# Mutations across the CDR2 and CDR3 surfaces of a nanobody against gluconate 5-dehydrogenase

## The target and its site

The target was gluconate 5-dehydrogenase from Myxococcota, an enzyme that interconverts gluconate and 5-ketogluconate; the sequence used may be one domain of it. The binder was a nanobody, a single antibody domain that meets its target mainly through three loops, CDR1 to CDR3. Residues in both proteins were numbered sequentially along the chains shown.

Target sequence: MSALDAFRLDGKVALVTGGSRGIGRAIADALRDAGAEVWVTSRTAEGAERAVRGTRLKGATCDVSDAAQVEALFERVGDVDVLVCAAGLSSAGRASEVSPGEMRRMHEIHVLGALACAQRAHASMKARGGGSILLVTSVWGLAGQPGTLPYGAAKAALAHSVKVLALEWARDGVRVNGLAPGFVETAMTAEVGEPVKEKLLSRVPLRRAAEPDEMAGPALLLCSPAGSYVTGHILVADGGERAR

Starting nanobody: QVQLVESGGGLVQTGGSLRLSCAASGRTFSLYAMGWFRQAPGKEREFVSSIDVDEGYTFYANSVKGRFTISRDNAKNTVYLQMNSLKAEDTAVYYCAAGNEGLSGSRFAELWAYWGQGTQVTVSS

The site combined three kinds of surface. Arg21 and Arg43 of the target gave it positive charge. The loop from Leu89 to Gly93 offered backbone groups for hydrogen bonding, with Glu102 and Arg105 on a helix nearby. Beyond these lay a greasier region that included Met188 and Val196.

In the starting model, the binder's CDR2 reached the arginines through Asp52 and Asp54, while Tyr57 lay against Arg43, Leu89, Arg105 and Ile109. Its CDR3 ran along the Ser90 to Gly93 loop, and Glu101 paired with Arg21. Every structure and ranking below was computed, not measured, and may be mistaken. Each trial was compared with the template, meaning the best-ranked design up to that point.

## CDR3 from Glu101 to Tyr114

Trial 1 combined two CDR3 mutations: aspartate in place of Glu101 and leucine in place of Phe108. Glu101 had formed a salt bridge with the target's Arg21, and Phe108 had packed against Ala92, Gly93 and Gly147. The pair was predicted to destabilize the complex, and the starting design remained the template. The model gave no dependable pose, so the new contacts could not be read. Leucine is greasy but lacks an aromatic ring, which may have mattered at 108, although this trial could not separate the two mutations.

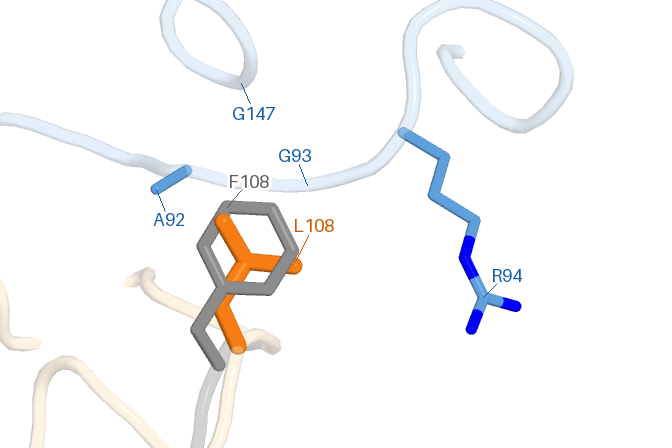
Leucine in place of Phe108, with the old side chain in gray, the new one in orange and target residues Ala92, Gly93, Arg94 and Gly147 in blue. The close-ups each come from a single predicted structure, whose polar contacts are dashed; a bond that most other predictions lack is treated as absent in the text.

Trial 2 placed glutamine in place of Phe108 and glutamate in place of Tyr114. Phe108 had the contacts just described; Tyr114, near the end of CDR3, had lain against the target's Met188 and Glu191. This double mutant also ranked lower, and the template was unchanged. Again the binding pose was too uncertain to interpret. One plausible contribution was charge, since a glutamate at 114 would have brought a second negative group towards Glu191.

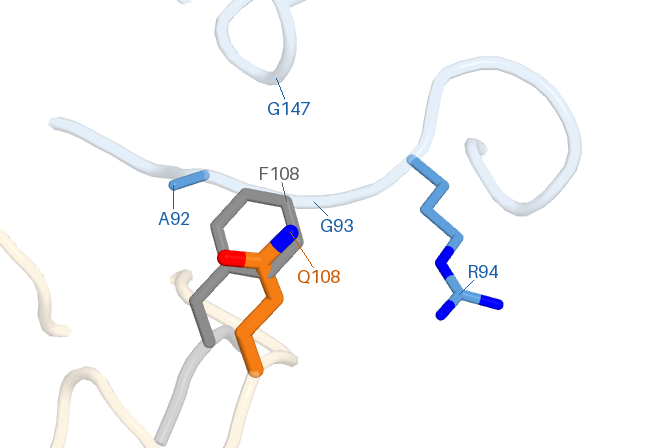
Glutamine in place of Phe108, shown with target residues Ala92, Gly93, Arg94 and Gly147.

Trial 3 tested aspartate in place of Glu101 alone. The glutamate's role was its salt bridge with Arg21. The calculation put the mutant about level with the template, which was kept. Asp101 still paired with Arg21, presumably because it carried the same negative charge on a slightly shorter side chain. The lower rank in trial 1 therefore probably depended on leucine at 108, alone or in combination.

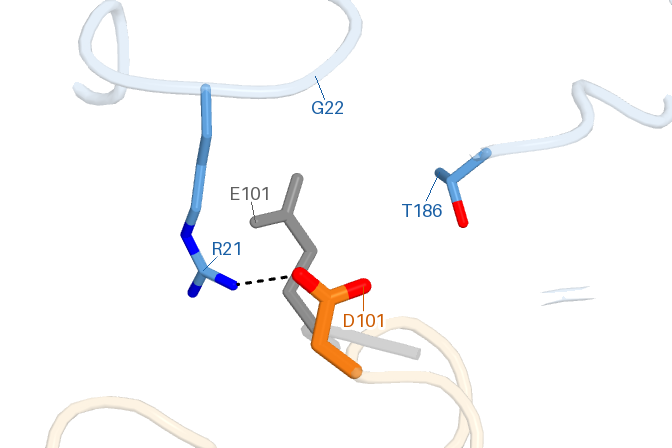
Aspartate in place of Glu101, shown with target residues Arg21, Gly22 and Thr186.

Trial 4 joined serine in place of Asn100 with arginine in place of Tyr114. Asn100 had hydrogen-bonded to the target's Thr186 and packed against Thr186 and Met188, while Tyr114 had touched Met188 and Glu191. The calculation favored this pair, which became the new template. Ser100 kept the hydrogen bond to Thr186 and the contact with Met188. Arg114 gave up Met188 but formed a salt bridge with Glu191, an attraction between opposite charges that may have helped. The share owed to each mutation was not resolved.

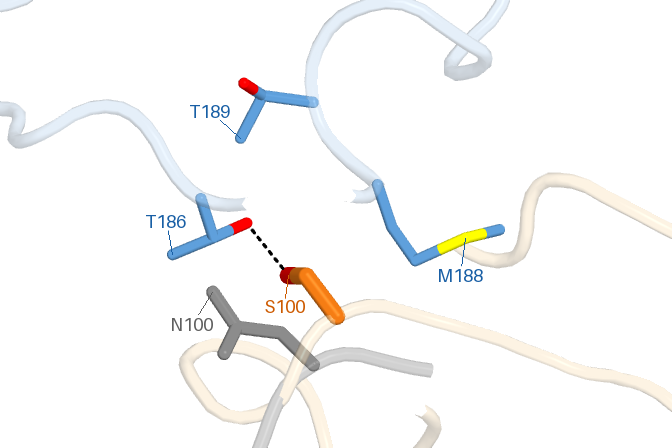
Serine in place of Asn100, shown with target residues Thr186, Met188 and Thr189.

## Asp54 and Tyr57 in CDR2, with the middle of CDR3

In trial 5, histidine in place of Asp54 was paired with isoleucine in place of Leu103. In the template, Asp54 formed a salt bridge with the target's Arg50, and Leu103 made only slight contact with Ser90. The double mutant was predicted to destabilize the complex, so the template stood. No trustworthy pose emerged. Histidine cannot supply the negative charge that aspartate had offered to an arginine, which may explain part of the loss; the effect of isoleucine remained unknown.

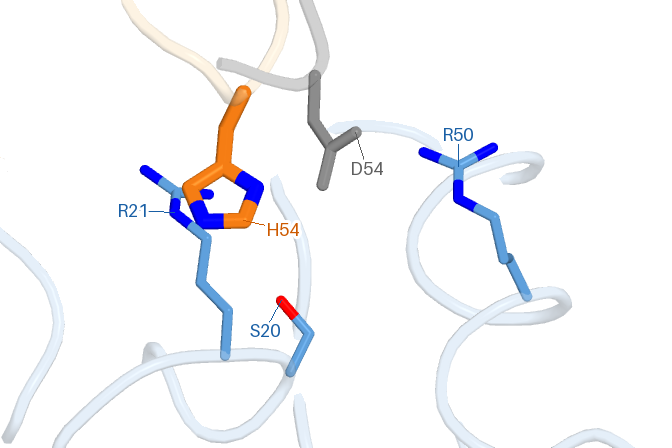
Histidine in place of Asp54, laid onto the earlier design's pose, with target residues Ser20, Arg21 and Arg50.

Trial 6 introduced leucine in place of Tyr57 and leucine in place of Gly105. Tyr57 had covered Arg43, Leu89, Arg105 and Ile109, and Gly105 had made a backbone-to-backbone hydrogen bond with the target's Ala92. The calculation strongly disfavored the pair, and the template was retained. With no reliable pose, the fate of these contacts was unclear. A likely factor was the bulk added at 105, where glycine had brought the two backbones together without any side chain.

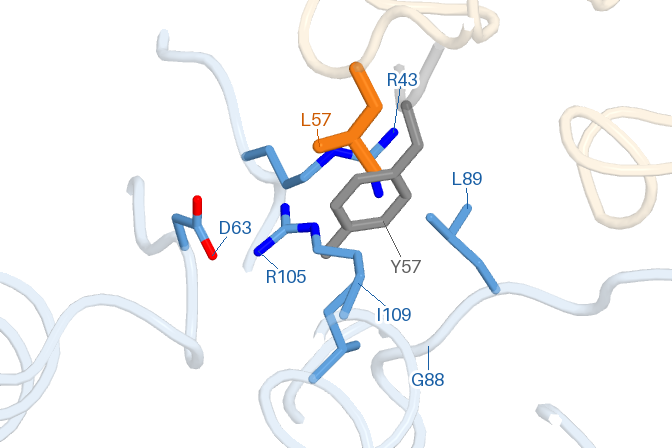
Leucine in place of Tyr57, shown with target residues Arg43, Asp63, Gly88, Leu89, Arg105 and Ile109.

## Leu103 and Leu111 beside the Val196 helix

Trial 7 changed two CDR3 leucines, with phenylalanine in place of Leu103 and tryptophan in place of Leu111. Leu103 had grazed Ser90, and Leu111 had rested on the target's Leu200. This double mutant ranked far higher and became the new template. Phe103 now packed against Phe183, Glu194, Val196 and Leu200, and Trp111 against Ala92, Trp140 and Val196. Elsewhere, the binder's Leu31 gained Met188, while Tyr32 lost it and Ser100 lost its contacts with Thr186 and Met188. The larger aromatic side chains probably covered more of the target's nonpolar surface, though the benefit could not be divided between them.

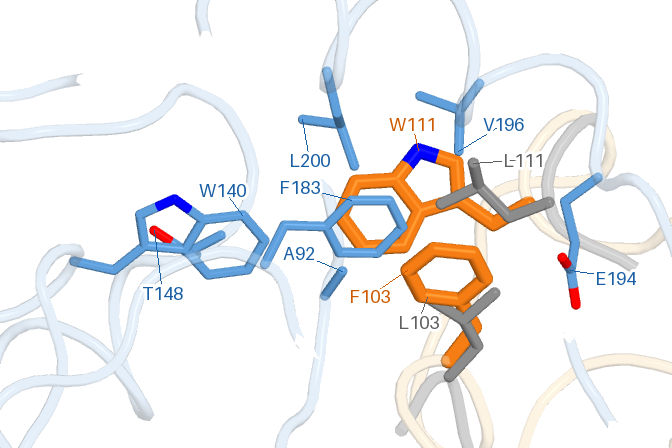
Tryptophan in place of Leu111 and phenylalanine in place of Leu103, shown with target residues Ala92, Trp140, Thr148, Phe183, Glu194, Val196 and Leu200.

## Gly105 and Arg107 along the Ser90 to Gly93 loop

Trial 8 put lysine in place of Gly105 and asparagine in place of Arg107. Gly105 held its backbone hydrogen bond with Ala92. Arg107 made another backbone bond with Ala92, lay against Gly93 and formed a salt bridge with the target's Glu102. Together the mutations were predicted to destabilize the complex severely, and the template did not change. The pose could not be modelled with confidence. Asparagine has no charge with which to answer Glu102, a probable cost, but the lysine may have contributed as much or more.

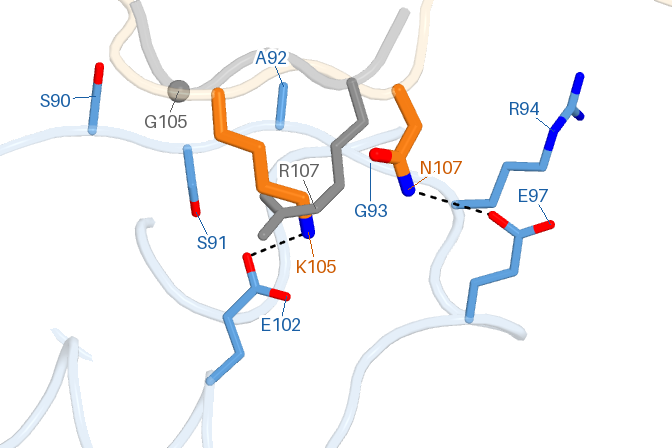
Asparagine in place of Arg107 and lysine in place of Gly105, shown with target residues Ser90, Ser91, Ala92, Gly93, Arg94, Glu97 and Glu102.

## Phe59 and Gly56 in CDR2

Trial 9 was a single CDR2 mutation, tryptophan in place of Phe59. The phenylalanine had packed against the target's Leu89. The mutant ranked higher and was carried forward as the template. Trp59 kept Leu89 and added a side-chain hydrogen bond to the backbone of Ser90. Ser100 also gained contacts with Thr189 and Lys197, and Phe103 gained Lys197, while the backbone bond from Gly102 to Ser90 was lost. Tryptophan is both aromatic and able to hydrogen-bond, which suited a place where a greasy residue sat beside exposed backbone.

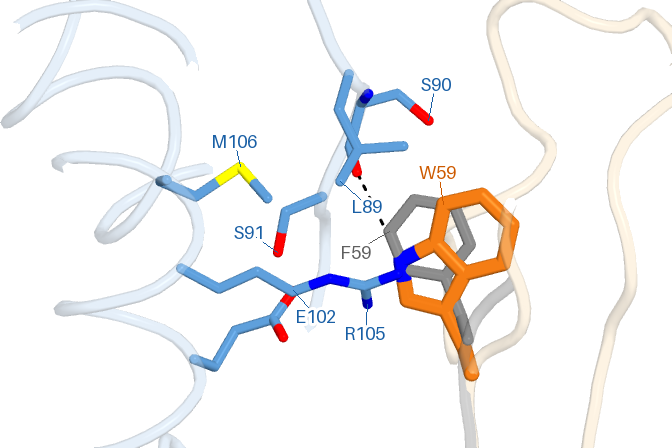
Tryptophan in place of Phe59, shown with target residues Leu89, Ser90, Ser91, Glu102, Arg105 and Met106.

Trial 10 combined arginine in place of Gly56 with valine in place of Gly105. Gly56 had made a backbone hydrogen bond to the target's Arg43, and Gly105 had bonded through its backbone to Ser90 and Ala92. The calculation disfavored the pair by a large margin, leaving the template as it was. Arg56 found new salt bridges with Asp63 and Asp66, but Val105 merely packed against Ser91, and the whole pose shifted. Asp54 lost its salt bridge with Arg21 as well. The new charge pairs apparently did not repay the lost backbone bonds.

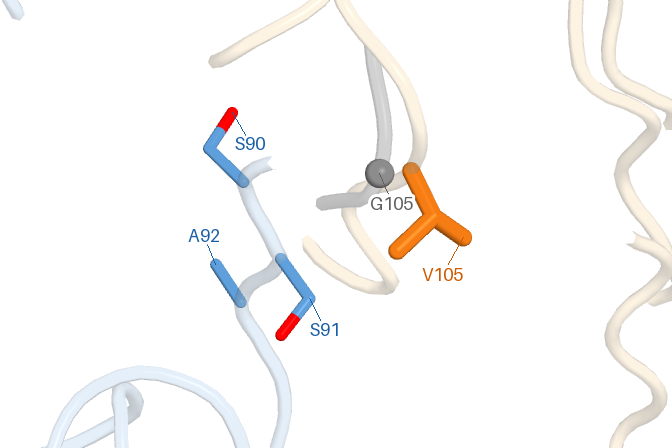
Valine in place of Gly105, shown with target residues Ser90, Ser91 and Ala92.

## The acidic residues facing Arg21

Trial 11 returned to position 101, with tyrosine in place of Glu101. The glutamate was still paired with Arg21. The mutant ranked far lower, and the template was kept. Tyr101 packed against Gly22 and the salt bridge disappeared; Ser100 also lost hydrogen bonds to the backbone of Thr189 and to Glu194. Since aspartate had held its rank here in trial 3, negative charge was probably what the position needed.

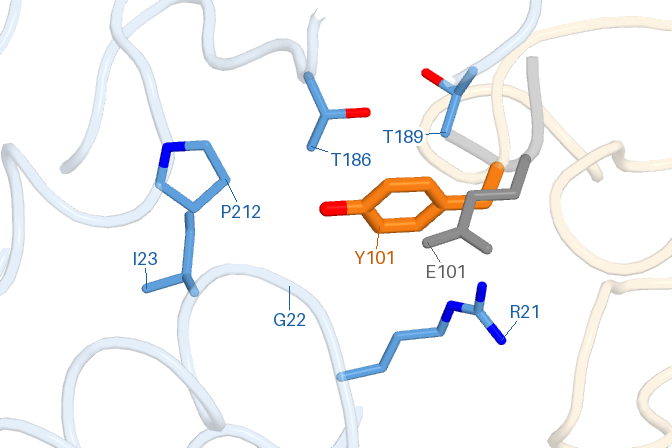
Tyrosine in place of Glu101, shown with target residues Arg21, Gly22, Ile23, Thr186, Thr189 and Pro212.

Trial 12 placed leucine in place of Asp54 and aspartate in place of Gly102. In this template Asp54 packed against Arg21 and formed a salt bridge with it, while Gly102 only skimmed Ser90. The pair was predicted to destabilize the complex, so the template survived. Leu54 made a backbone hydrogen bond to Thr44 and packed against Arg50, but could not replace the salt bridge. Asp102 made only faint contacts with Ser90, Val184 and Thr186. Losing a negative charge beside Arg21 was a reasonable explanation, although the change at 102 prevented a clean test.

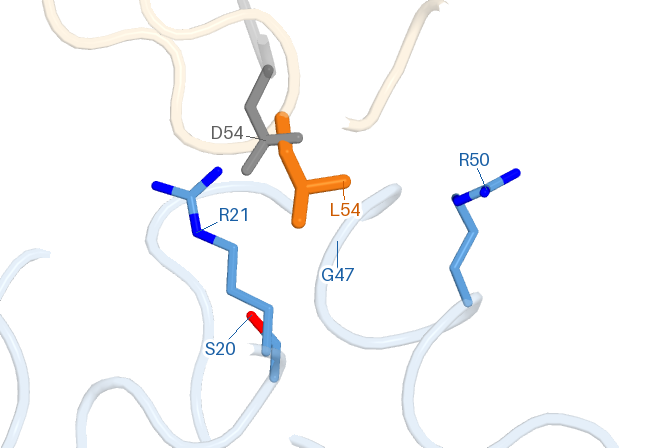
Leucine in place of Asp54, shown with target residues Ser20, Arg21, Gly47 and Arg50.

## CDR2 glycine, threonine and tyrosine, with their CDR3 neighbors

Trial 13 examined asparagine in place of Gly56 by itself. Here the glycine's contribution was its backbone hydrogen bond to Arg43. The calculation disfavored the mutant strongly, and the template remained in place. Asn56 lost that bond, keeping only marginal contact with Arg43 and Thr44, and Ser100 lost its hydrogen bonds to Thr189 and Glu194. These losses matched the direction of the result, but did not fully explain its size.

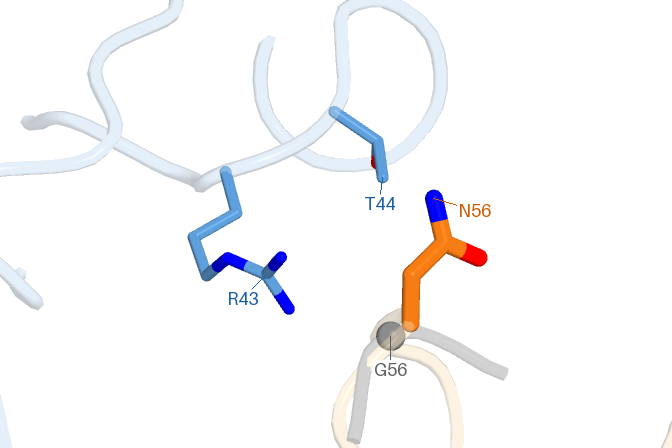
Asparagine in place of Gly56, shown with target residues Arg43 and Thr44.

Trial 14 paired asparagine in place of Thr58 with proline in place of Arg107. Thr58 had made a backbone hydrogen bond to the target's Arg105; Arg107 had its backbone bond with Ala92, its contact with Gly93 and its salt bridge with Glu102. The double mutant ranked far lower, with no change of template. No firm pose was available. Proline, like the asparagine tried at 107 earlier, carries no positive charge for Glu102, which may account for some of the drop.

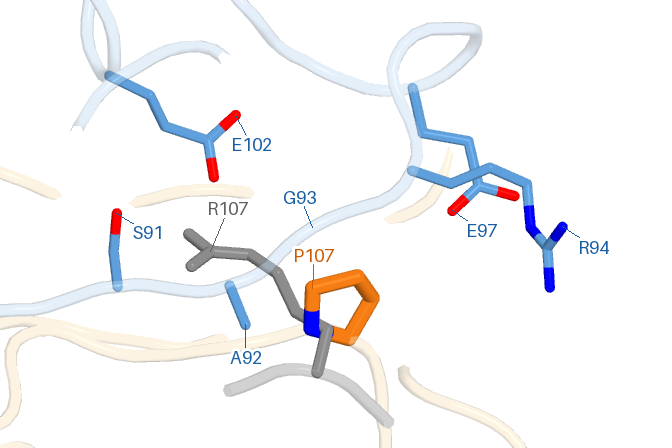
Proline in place of Arg107, shown with target residues Ser91, Ala92, Gly93, Arg94, Glu97 and Glu102.

Trial 15 put lysine in place of Tyr57 and alanine in place of Gly105. Tyr57 packed against Arg43, Leu89 and Ile109, and Gly105 kept its backbone bonds to Ser90 and Ala92. A large destabilization was predicted, and the template held. The new pose was unreliable. Lysine would have brought positive charge close to Arg43, a likely penalty, but the pairing left open how much even a small alanine at 105 had cost.

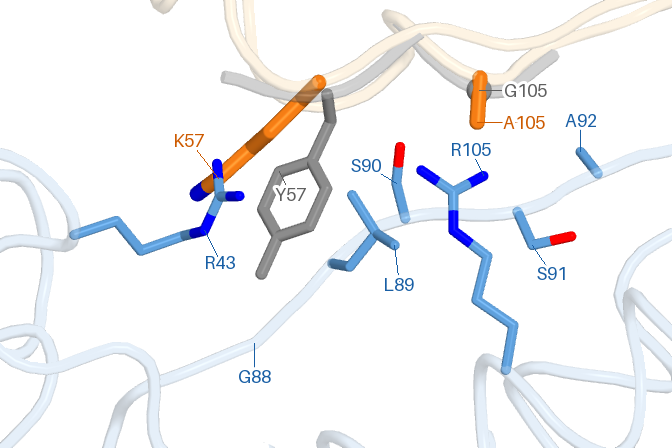
Lysine in place of Tyr57 and alanine in place of Gly105, laid onto the earlier design's pose, with target residues Arg43, Gly88, Leu89, Ser90, Ser91, Ala92 and Arg105.

## Gly99 and Phe108 in CDR3

Trial 16 tested leucine in place of Gly99, a residue that had come only lightly against the target's Val192 and Glu194. The result was a far lower rank, and the template was not replaced. Leu99 did pack against Val192, but Tyr32 moved from Val192 to Glu191. Gly56 lost its backbone bond to Arg43, and Trp59 its bond to the backbone of Ser90. The added bulk seems to have gained a local greasy contact at the expense of better ones elsewhere.

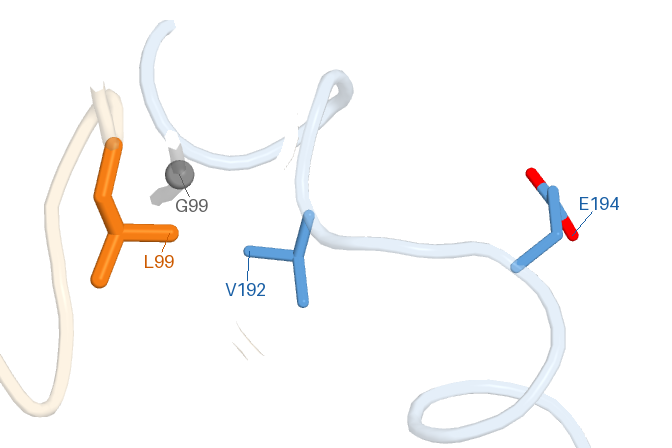
Leucine in place of Gly99, shown with target residues Val192 and Glu194.

Trial 17 set tyrosine in place of Phe108. The phenylalanine was packed against Ala92, Gly93, Arg94 and Gly147. The calculation disfavored this mutation heavily, and the template stayed. Tyr108 kept most of that packing and added a side-chain hydrogen bond to the backbone of Arg94, but it lost Gly147 and the pose shifted. The bonds from Gly56 to Arg43 and from Trp59 to Ser90 were lost too. The extra polar hydroxyl was probably poorly accommodated, even with a hydrogen bond of its own.

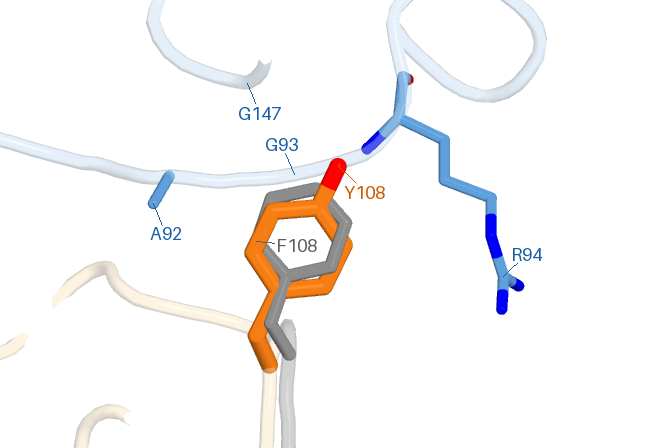
Tyrosine in place of Phe108, shown with target residues Ala92, Gly93, Arg94 and Gly147.

## The best-ranked complex

The best design overall was the template set in trial 9. It carried tryptophan in place of Phe59, serine in place of Asn100, phenylalanine in place of Leu103, tryptophan in place of Leu111 and arginine in place of Tyr114, and it ranked far above the starting design.

Final nanobody: QVQLVESGGGLVQTGGSLRLSCAASGRTFSLYAMGWFRQAPGKEREFVSSIDVDEGYTWYANSVKGRFTISRDNAKNTVYLQMNSLKAEDTAVYYCAAGSEGFSGSRFAEWWARWGQGTQVTVSS

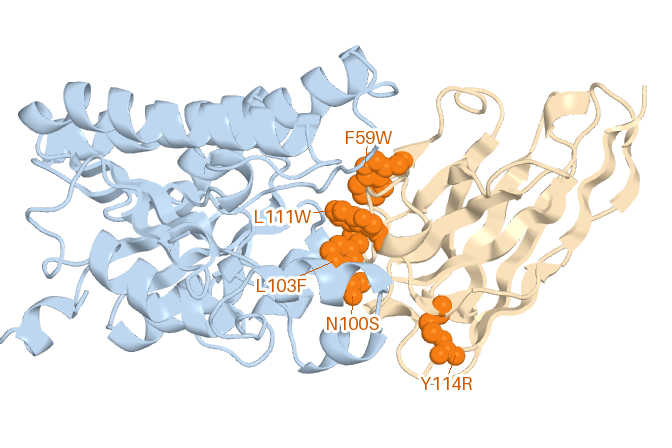
The whole final complex, with the target in pale blue, the binder in pale orange and the side chains that differ from the start as orange spheres.

## What this target wants from a binder

The predictions favored negative charge facing Arg21. At 101, aspartate served about as well as glutamate, whereas tyrosine did not. Asp54 appeared to play a similar part, though both of its replacements were tested alongside other mutations. Arg107 fitted the same logic in reverse, offering positive charge to Glu102, with the same caveat.

Large aromatic side chains were favored against the greasy surfaces. Trp59 covered Leu89 and reached the backbone of Ser90, and this gain came from a single mutation. Phe103 and Trp111 filled the region around Val196, but were tested only together. Tyr57 was best left alone, although both of its replacements coincided with changes at 105. At 108, phenylalanine was preferred: tyrosine alone ranked far lower, and leucine and glutamine also fell short in combinations.

Glycines deserved caution. Single mutations at 56 and 99 were costly, and every replacement of Gly105, from alanine to lysine, appeared in a strongly disfavored pair. A sensible design would keep the backbone at 105 close to Ser90 and Ala92.

The evidence was thinnest at 100 and 114, where serine and arginine improved the ranking together. Ser100 ended up bonded to Thr189, Glu194 and Lys197, but the salt bridge from Arg114 to Glu191 was not among the contacts of the final model. Negative charge at 114 seemed unwise so near Glu191, though it too was tested only in a pair.